User: What is the target?

Model: A transcriptional regulator from Micromonosporaceae, possibly just one domain of it.

User: Here is its sequence: MAETLTALHGPTEGTVTLPRHLDWSGQAEYDLDRPARLASMYKVVLTEASTAEDLHTWLDADLLRRLWPTLWLPPQLRQRWEEAFPELAATRSNAA

And the starting minibinder, of 87 residues: SAAIAAAILAEFDELLPSYPNKRAARLFSRFFRRVLRHEAGEIRTGEQLRARARRYLSGIKDEDEFDEAMTLVILFVAQYRRLRRAQ

In silico complex, binder last:
Amino acid sequence: MAETLTALHGPTEGTVTLPRHLDWSGQAEYDLDRPARLASMYKVVLTEASTAEDLHTWLDADLLRRLWPTLWLPPQLRQRWEEAFPELAATRSNAA
Amino acid sequence: SAAIAAAILAEFDELLPSYPNKRAARLFSRFFRRVLRHEAGEIRTGEQLRARARRYLSGIKDEDEFDEAMTLVILFVAQYRRLRRAQ
Repeated sequence: MAETLTALHGPTEGTVTLPRHLDWSGQAEYDLDRPARLASMYKVVLTEASTAEDLHTWLDADLLRRLWPTLWLPPQLRQRWEEAFPELAATRSNAA
Repeated sequence: SAAIAAAILAEFDELLPSYPNKRAARLFSRFFRRVLRHEAGEIRTGEQLRARARRYLSGIKDEDEFDEAMTLVILFVAQYRRLRRAQ
């Protein structure tokens, strides 16, 4: 569980490859310049992260805020993140 | 087990109509009916998962669509594992 969004300083552009413990699907390479692939990487990291460092390493705070209103996630996961970080809930109130 | 997989799919079925990429959502649903509801607990590697998806979703030419469907599979399997551990 991330404690603050300001600690999230992951890549925001270009091609990255997630480690196997975060993306075990067999295709872990993401081109962050493609919106669909960026969104998919965020979904995978938010779902599979097991440590705060997983989040800090791979997600960026500003990108997460921008993506959050339209990011499709299971409701329990979305709720846990919004309970931990109320500013994410604020982004969804504008999109709802 | 099959009961857990069915429960999670029911939740996904409620939410999938809102999924932006309708083709990816349909591919996920097809893969679930053929594989995931029976075998989610037995899949050990992503290579096994992708190989089975390729077999059951043969003829898919759009790699981005296939990869997006695989993202939905990851989300499903993660929920399945979480629920199994809570049992």

Where is the site?

Model: It spans target helix residues, including S40, K43, V44 and E48, and loop residues, including W24, S25 and W72. All structures and binding effects here are a model's predictions, not measurements.

User: Does mutating the binder with A53→G + Y56→F + I74→L strengthen, weaken or preserve predicted binding?

Model: Preserves it, by this estimate, so the start remains the running best. Positions 53 and 56, in binder helix 3, make no steady contact before or after. In helix 4, L74 keeps isoleucine's packing on target W24 and S25 but loses E48.

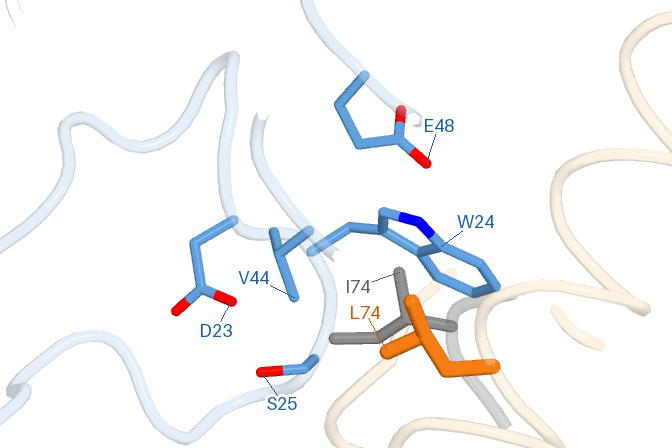
I74→L near target W24, S25 and E48, with the old side chain gray, the new orange and target residues blue. These views use one predicted model apiece and draw its polar contacts as dashes; only those that persist from model to model count as bonds in the text.

User: Rank Y19→F against the running best: which should bind more strongly?

Model: The running best, by a wide predicted margin. Binder loop residue Y19 packs on target W72 and hydrogen-bonds to K43. Phenylalanine lacks the hydroxyl for that bond, which may matter in this pose; the variant has no reliable placement.

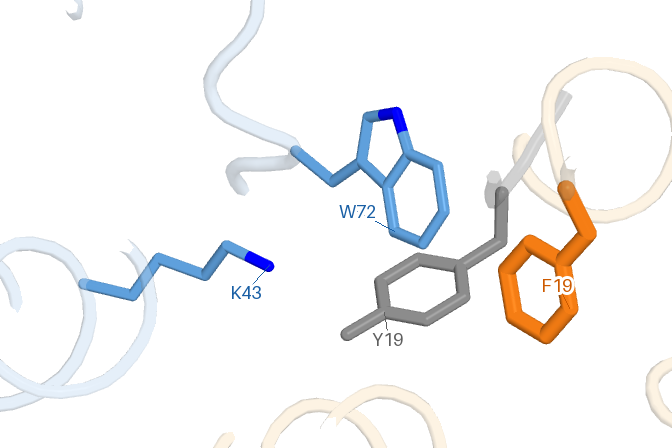
Y19→F beside target K43 and W72.

User: Does Y19→W + R50→S + Q79→W make the binder less effective?

Model: Yes, far less in the prediction, with no convincing pose. Y19's hydroxyl goes, as does the long helix 3 side chain resting on target S25 and G26, while a marginal helix 4 position gains bulk. Their effects cannot be separated.

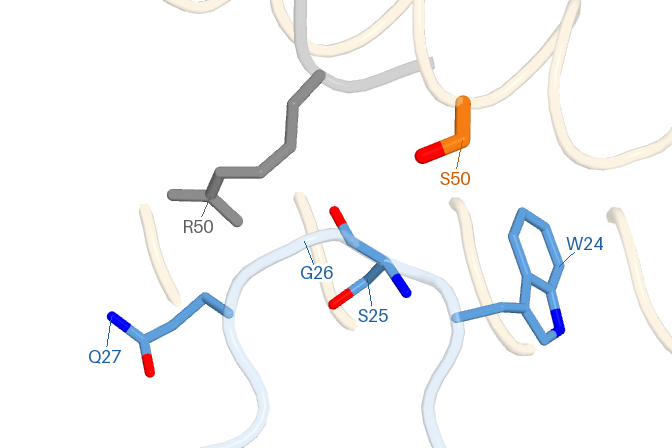
R50→S, overlaid on the earlier pose, near target W24, S25 and G26.

User: Is Y19→F + F66→Y going to bind worse?

Model: Yes, it is predicted to. Binder F19 still packs on target W72 but loses the K43 bond. Y66, in helix 4, reaches target Q27, where phenylalanine had no steady partner, and may soften the loss seen with Y19→F alone.

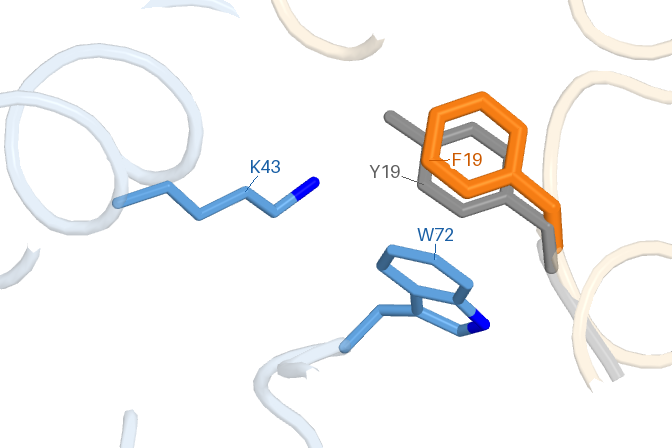
Y19→F with target K43 and W72.

User: Does A40→F + I74→L bring stronger binding?

Model: No; predicted binding is about level, and neither is kept. Binder loop position 40 makes no steady contact with either side chain. L74 again holds target W24 and S25 without E48, so the similarly hydrophobic isomer seems tolerated.

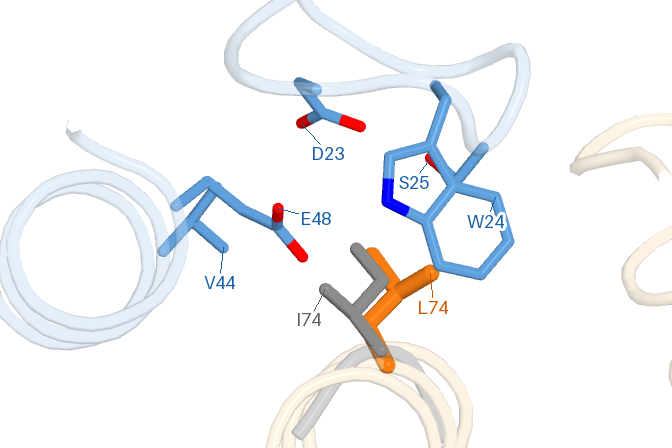
I74→L near target W24, S25 and E48.

User: What is your estimate for L15→F + E68→Q + L75→S?

Model: Much weaker binding, with no trustworthy pose. Binder L15, in helix 1, and L75, in helix 4, both pack on target W72. Enlarging one and making the other small and polar may spoil that fit. E68 also loses its charge near target K43.

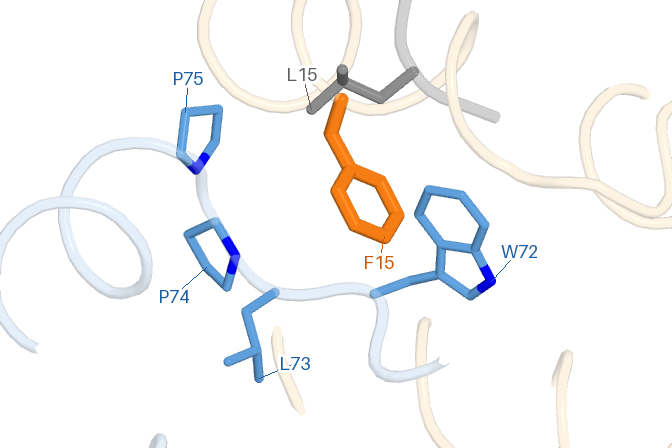
L15→F beside target W72, P74 and P75.

User: How does R50→K + T71→L + Q79→E rank against the running best?

Model: The running best is predicted to bind more strongly. In helix 4, L71 still packs on target S40 and K43 but cannot make threonine's hydrogen bond to S40. Binder Y19 loses its K43 bond too. K50 trades target S25 and G26 for W24 and an E48 salt bridge, while E79 stays marginal. No single cause stands out.

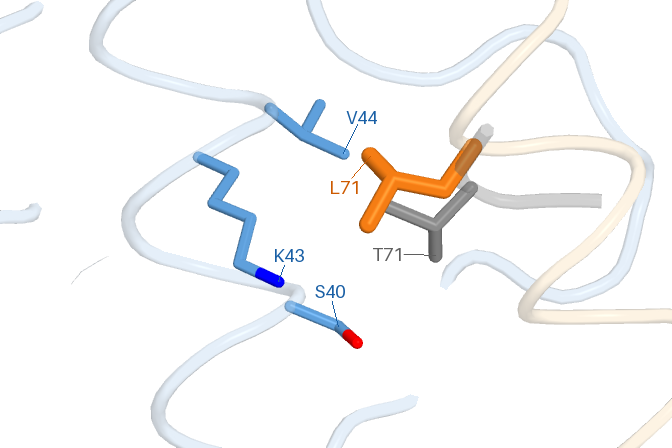
T71→L near target S40, K43 and V44.

User: Does Q79→G make the binder less effective?

Model: No; it is modelled as about equally effective, and is not kept. Binder Q79 only grazes target P74 and Q76, so removing its side chain apparently costs little.

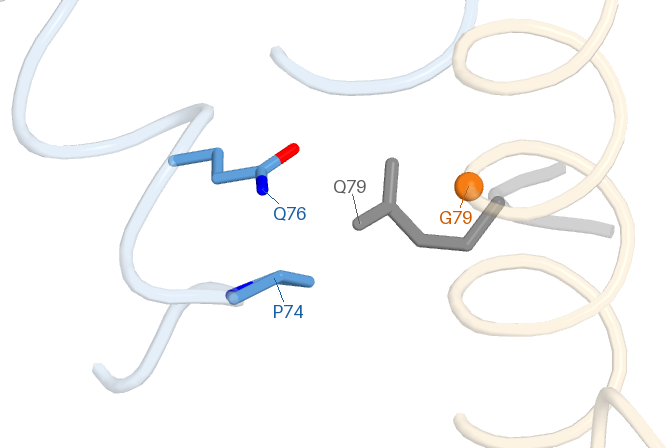
Q79→G near target P74 and Q76.

User: Will Y19→F + T71→D bind worse?

Model: Yes, far worse by prediction, with no dependable placement. Both residues that hydrogen-bond to target K43 and S40 change, and aspartate puts a charge where threonine packs. Y19→F alone does similar damage, so aspartate's share is unknown.

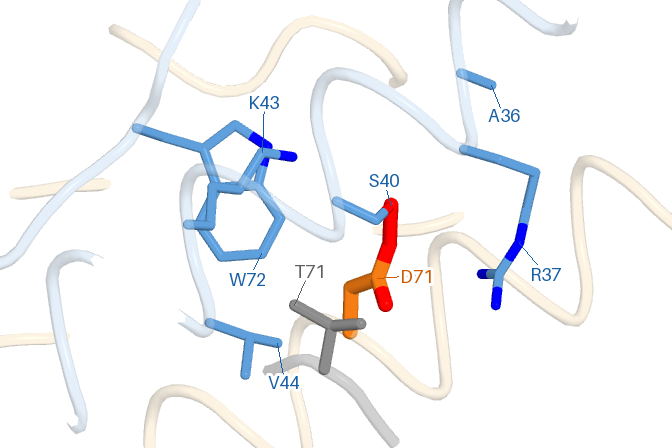
T71→D near target S40, K43 and V44.

User: Does E47→W + L75→E strengthen binding?

Model: No, predicted binding weakens sharply and no clear pose emerges. Binder helix 3 gives up E47's salt bridge to target R20. Position 75 brings a charge to leucine's spot against target K43, W72 and P74, where burying it is probably costly.

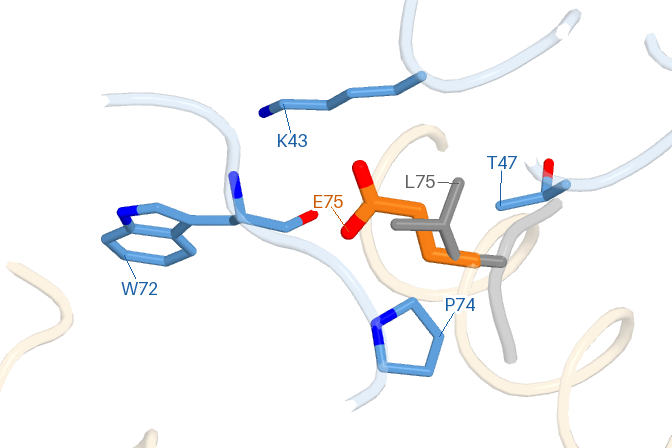
L75→E among target K43, T47, W72 and P74.

User: Does E47→D + L75→Y strengthen, weaken or preserve binding?

Model: Weakens it greatly, by this estimate, leaving the pose uncertain. Aspartate keeps the charge but has less reach toward target R20, and tyrosine may be too large for leucine's place beside target W72.

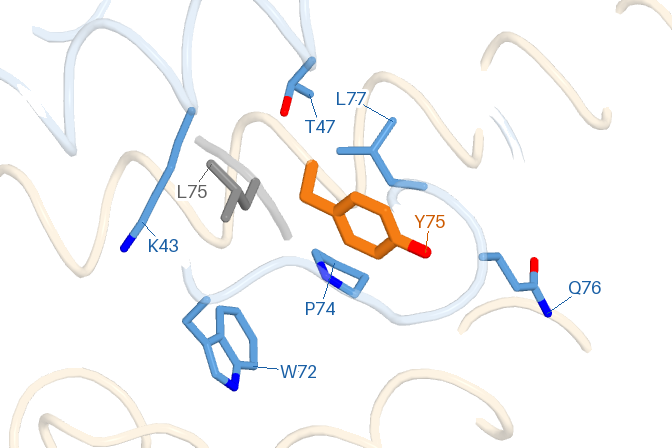
L75→Y among target K43, T47, W72 and P74.

User: Which binds more strongly, L16→V + L75→K or the running best?

Model: The running best, by far in the model, which cannot place the variant reliably. Binder L16, in helix 1, only brushes target W72, so suspicion falls on lysine's charge beside target K43. Position 75 seems to want a compact hydrophobe, though none of these trials changes it alone.

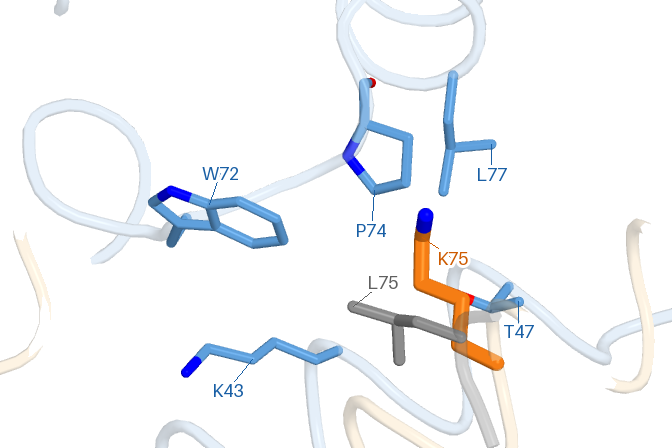
L75→K, overlaid on the earlier pose, near target K43, W72 and P74.

User: Is the binder less effective with S18→T?

Model: No; predicted binding is about equal, and serine stays. Threonine also offers a hydroxyl and preserves this helix 1 hydrogen bond to target W72.

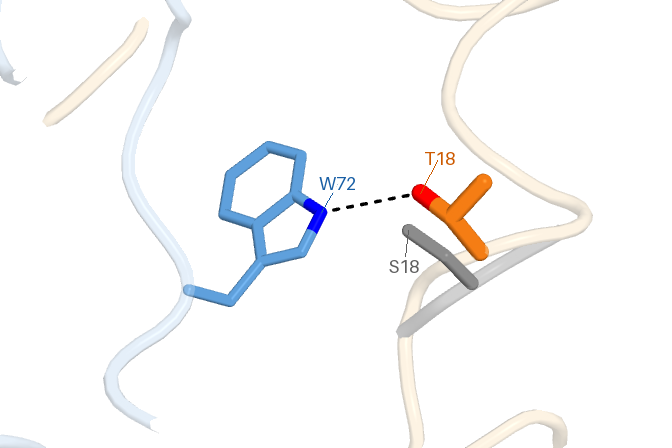
S18→T beside target W72.

User: Is E11→Q + L72→F going to bind worse?

Model: Yes, worse in the prediction. Binder position 11, in helix 1, still only skims the area around target P75. In helix 4, F72 packs on target W72 as leucine does, but binder F12 loses that tryptophan and Y19 its K43 bond. The larger ring may disturb its neighbours.

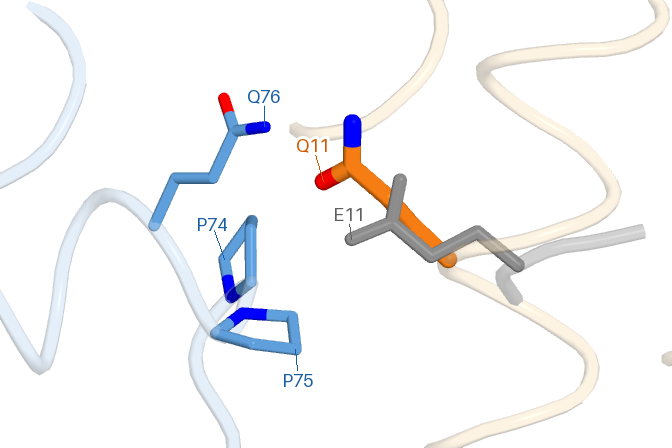
E11→Q near target P74, P75 and Q76.

User: Does G46→E bring stronger binding?

Model: Yes, stronger binding is predicted, making this the running best. The helix 3 glycine scarcely touches target W24 and S25, and glutamate lands near the like-charged target E48, so its own contacts do not explain the gain. The pose shifts: binder L15 gains target P74, P20 gains W72, and R50 moves from S25 to W24. Binder F12 leaves target W72, and Y19's K43 bond disappears.

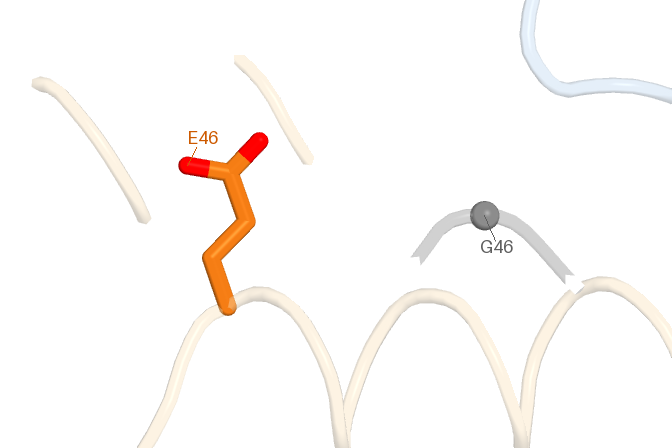
G46→E, with the old binder overlaid on the new pose and no target residue close enough to draw.

User: What is your estimate for adding M70→A + T71→L?

Model: It strengthens predicted binding, and both are carried forward. In helix 4, alanine gives up most of methionine's contact with target S25, while L71 keeps K43 and loses S40. Binder T71 already lacks its S40 hydrogen bond in this pose, so leucine may now cost less. Binder E46 is also no longer close to target E48. Neither mutation can be credited alone.

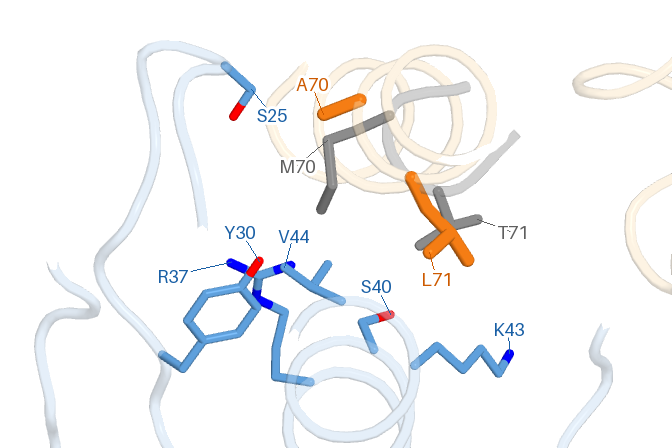
M70→A + T71→L near target S25, S40, K43 and V44.

User: Rank Y19→F + Y56→F + I74→L against the running best.

Model: The variant is predicted to be stronger and takes its place. Binder F19 keeps target W72, and with the K43 bond already gone, the hydroxyl is presumably dispensable. F56 makes no steady contact, and L74 retains target W24, V44 and E48. Binder E68 gains a salt bridge to target K43, and S18 a backbone hydrogen bond to W72, though R50 and R81 lose their bridges to E48. The credit belongs to the combination.

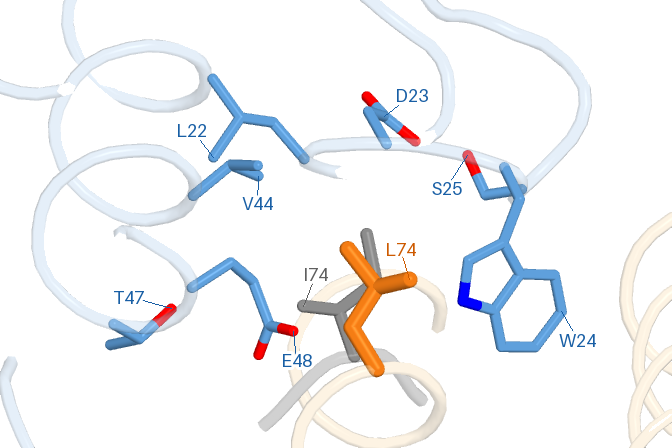
I74→L among target W24, V44 and E48.

User: Does L57→A + D64→S make the binder less effective?

Model: Yes, far less by prediction, with no credible pose. Binder L57, in helix 3, packs on target S25, which alanine may be too short to reach. D64, in helix 4, hardly touches target A36 here, so L57 is the likelier cause, though untested alone.

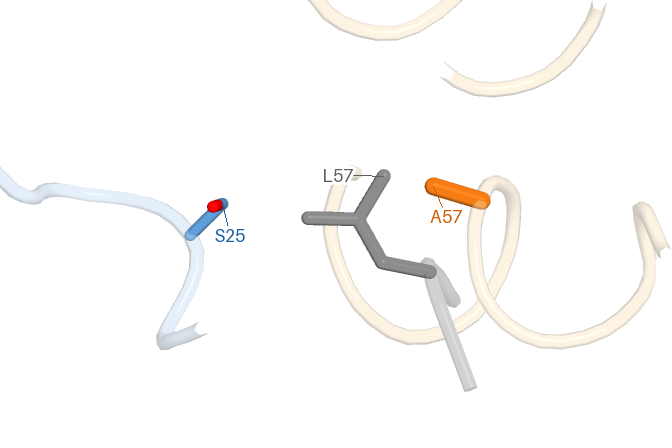
L57→A beside target S25.

User: Which design is best overall?

Model: The one carrying Y19→F + G46→E + Y56→F + M70→A + T71→L + I74→L, predicted to bind far better than the start: SAAIAAAILAEFDELLPSFPNKRAARLFSRFFRRVLRHEAGEIRTEEQLRARARRFLSGIKDEDEFDEAALLVLLFVAQYRRLRRAQ

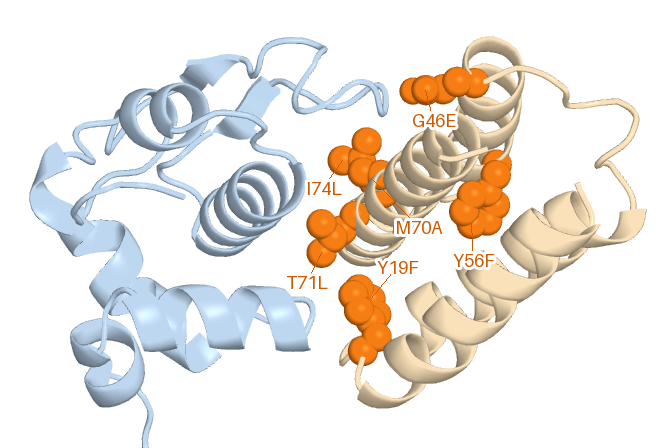
The final complex, with the target pale blue, the binder pale orange and side chains that differ from the start as orange spheres.

User: What does this target want from a binder?

Model: The predictions favor cover for two target tryptophans. W72 takes hydrophobic packing from binder L15, F19, P20, L71 and L75, plus a hydrogen bond from a small hydroxyl residue at 18. W24 takes binder A53, V73, L74 and V77, along with the long side chains of R50 and R54, while L57 covers neighbouring target S25.

Around that core, they favor acidic residues facing the target's basic ones: binder E63 with R34, D67 with R37 and E68 with K43. Glutamate at binder 46 helps, apparently indirectly.

They disfavor combinations that make binder 75 polar, charged or bulky, enlarge 15 or 72, or trim 57. Positions 19 and 71 seem to depend on the pose: phenylalanine and leucine appear in improved designs only once the original hydrogen bonds to target K43 and S40 are already gone.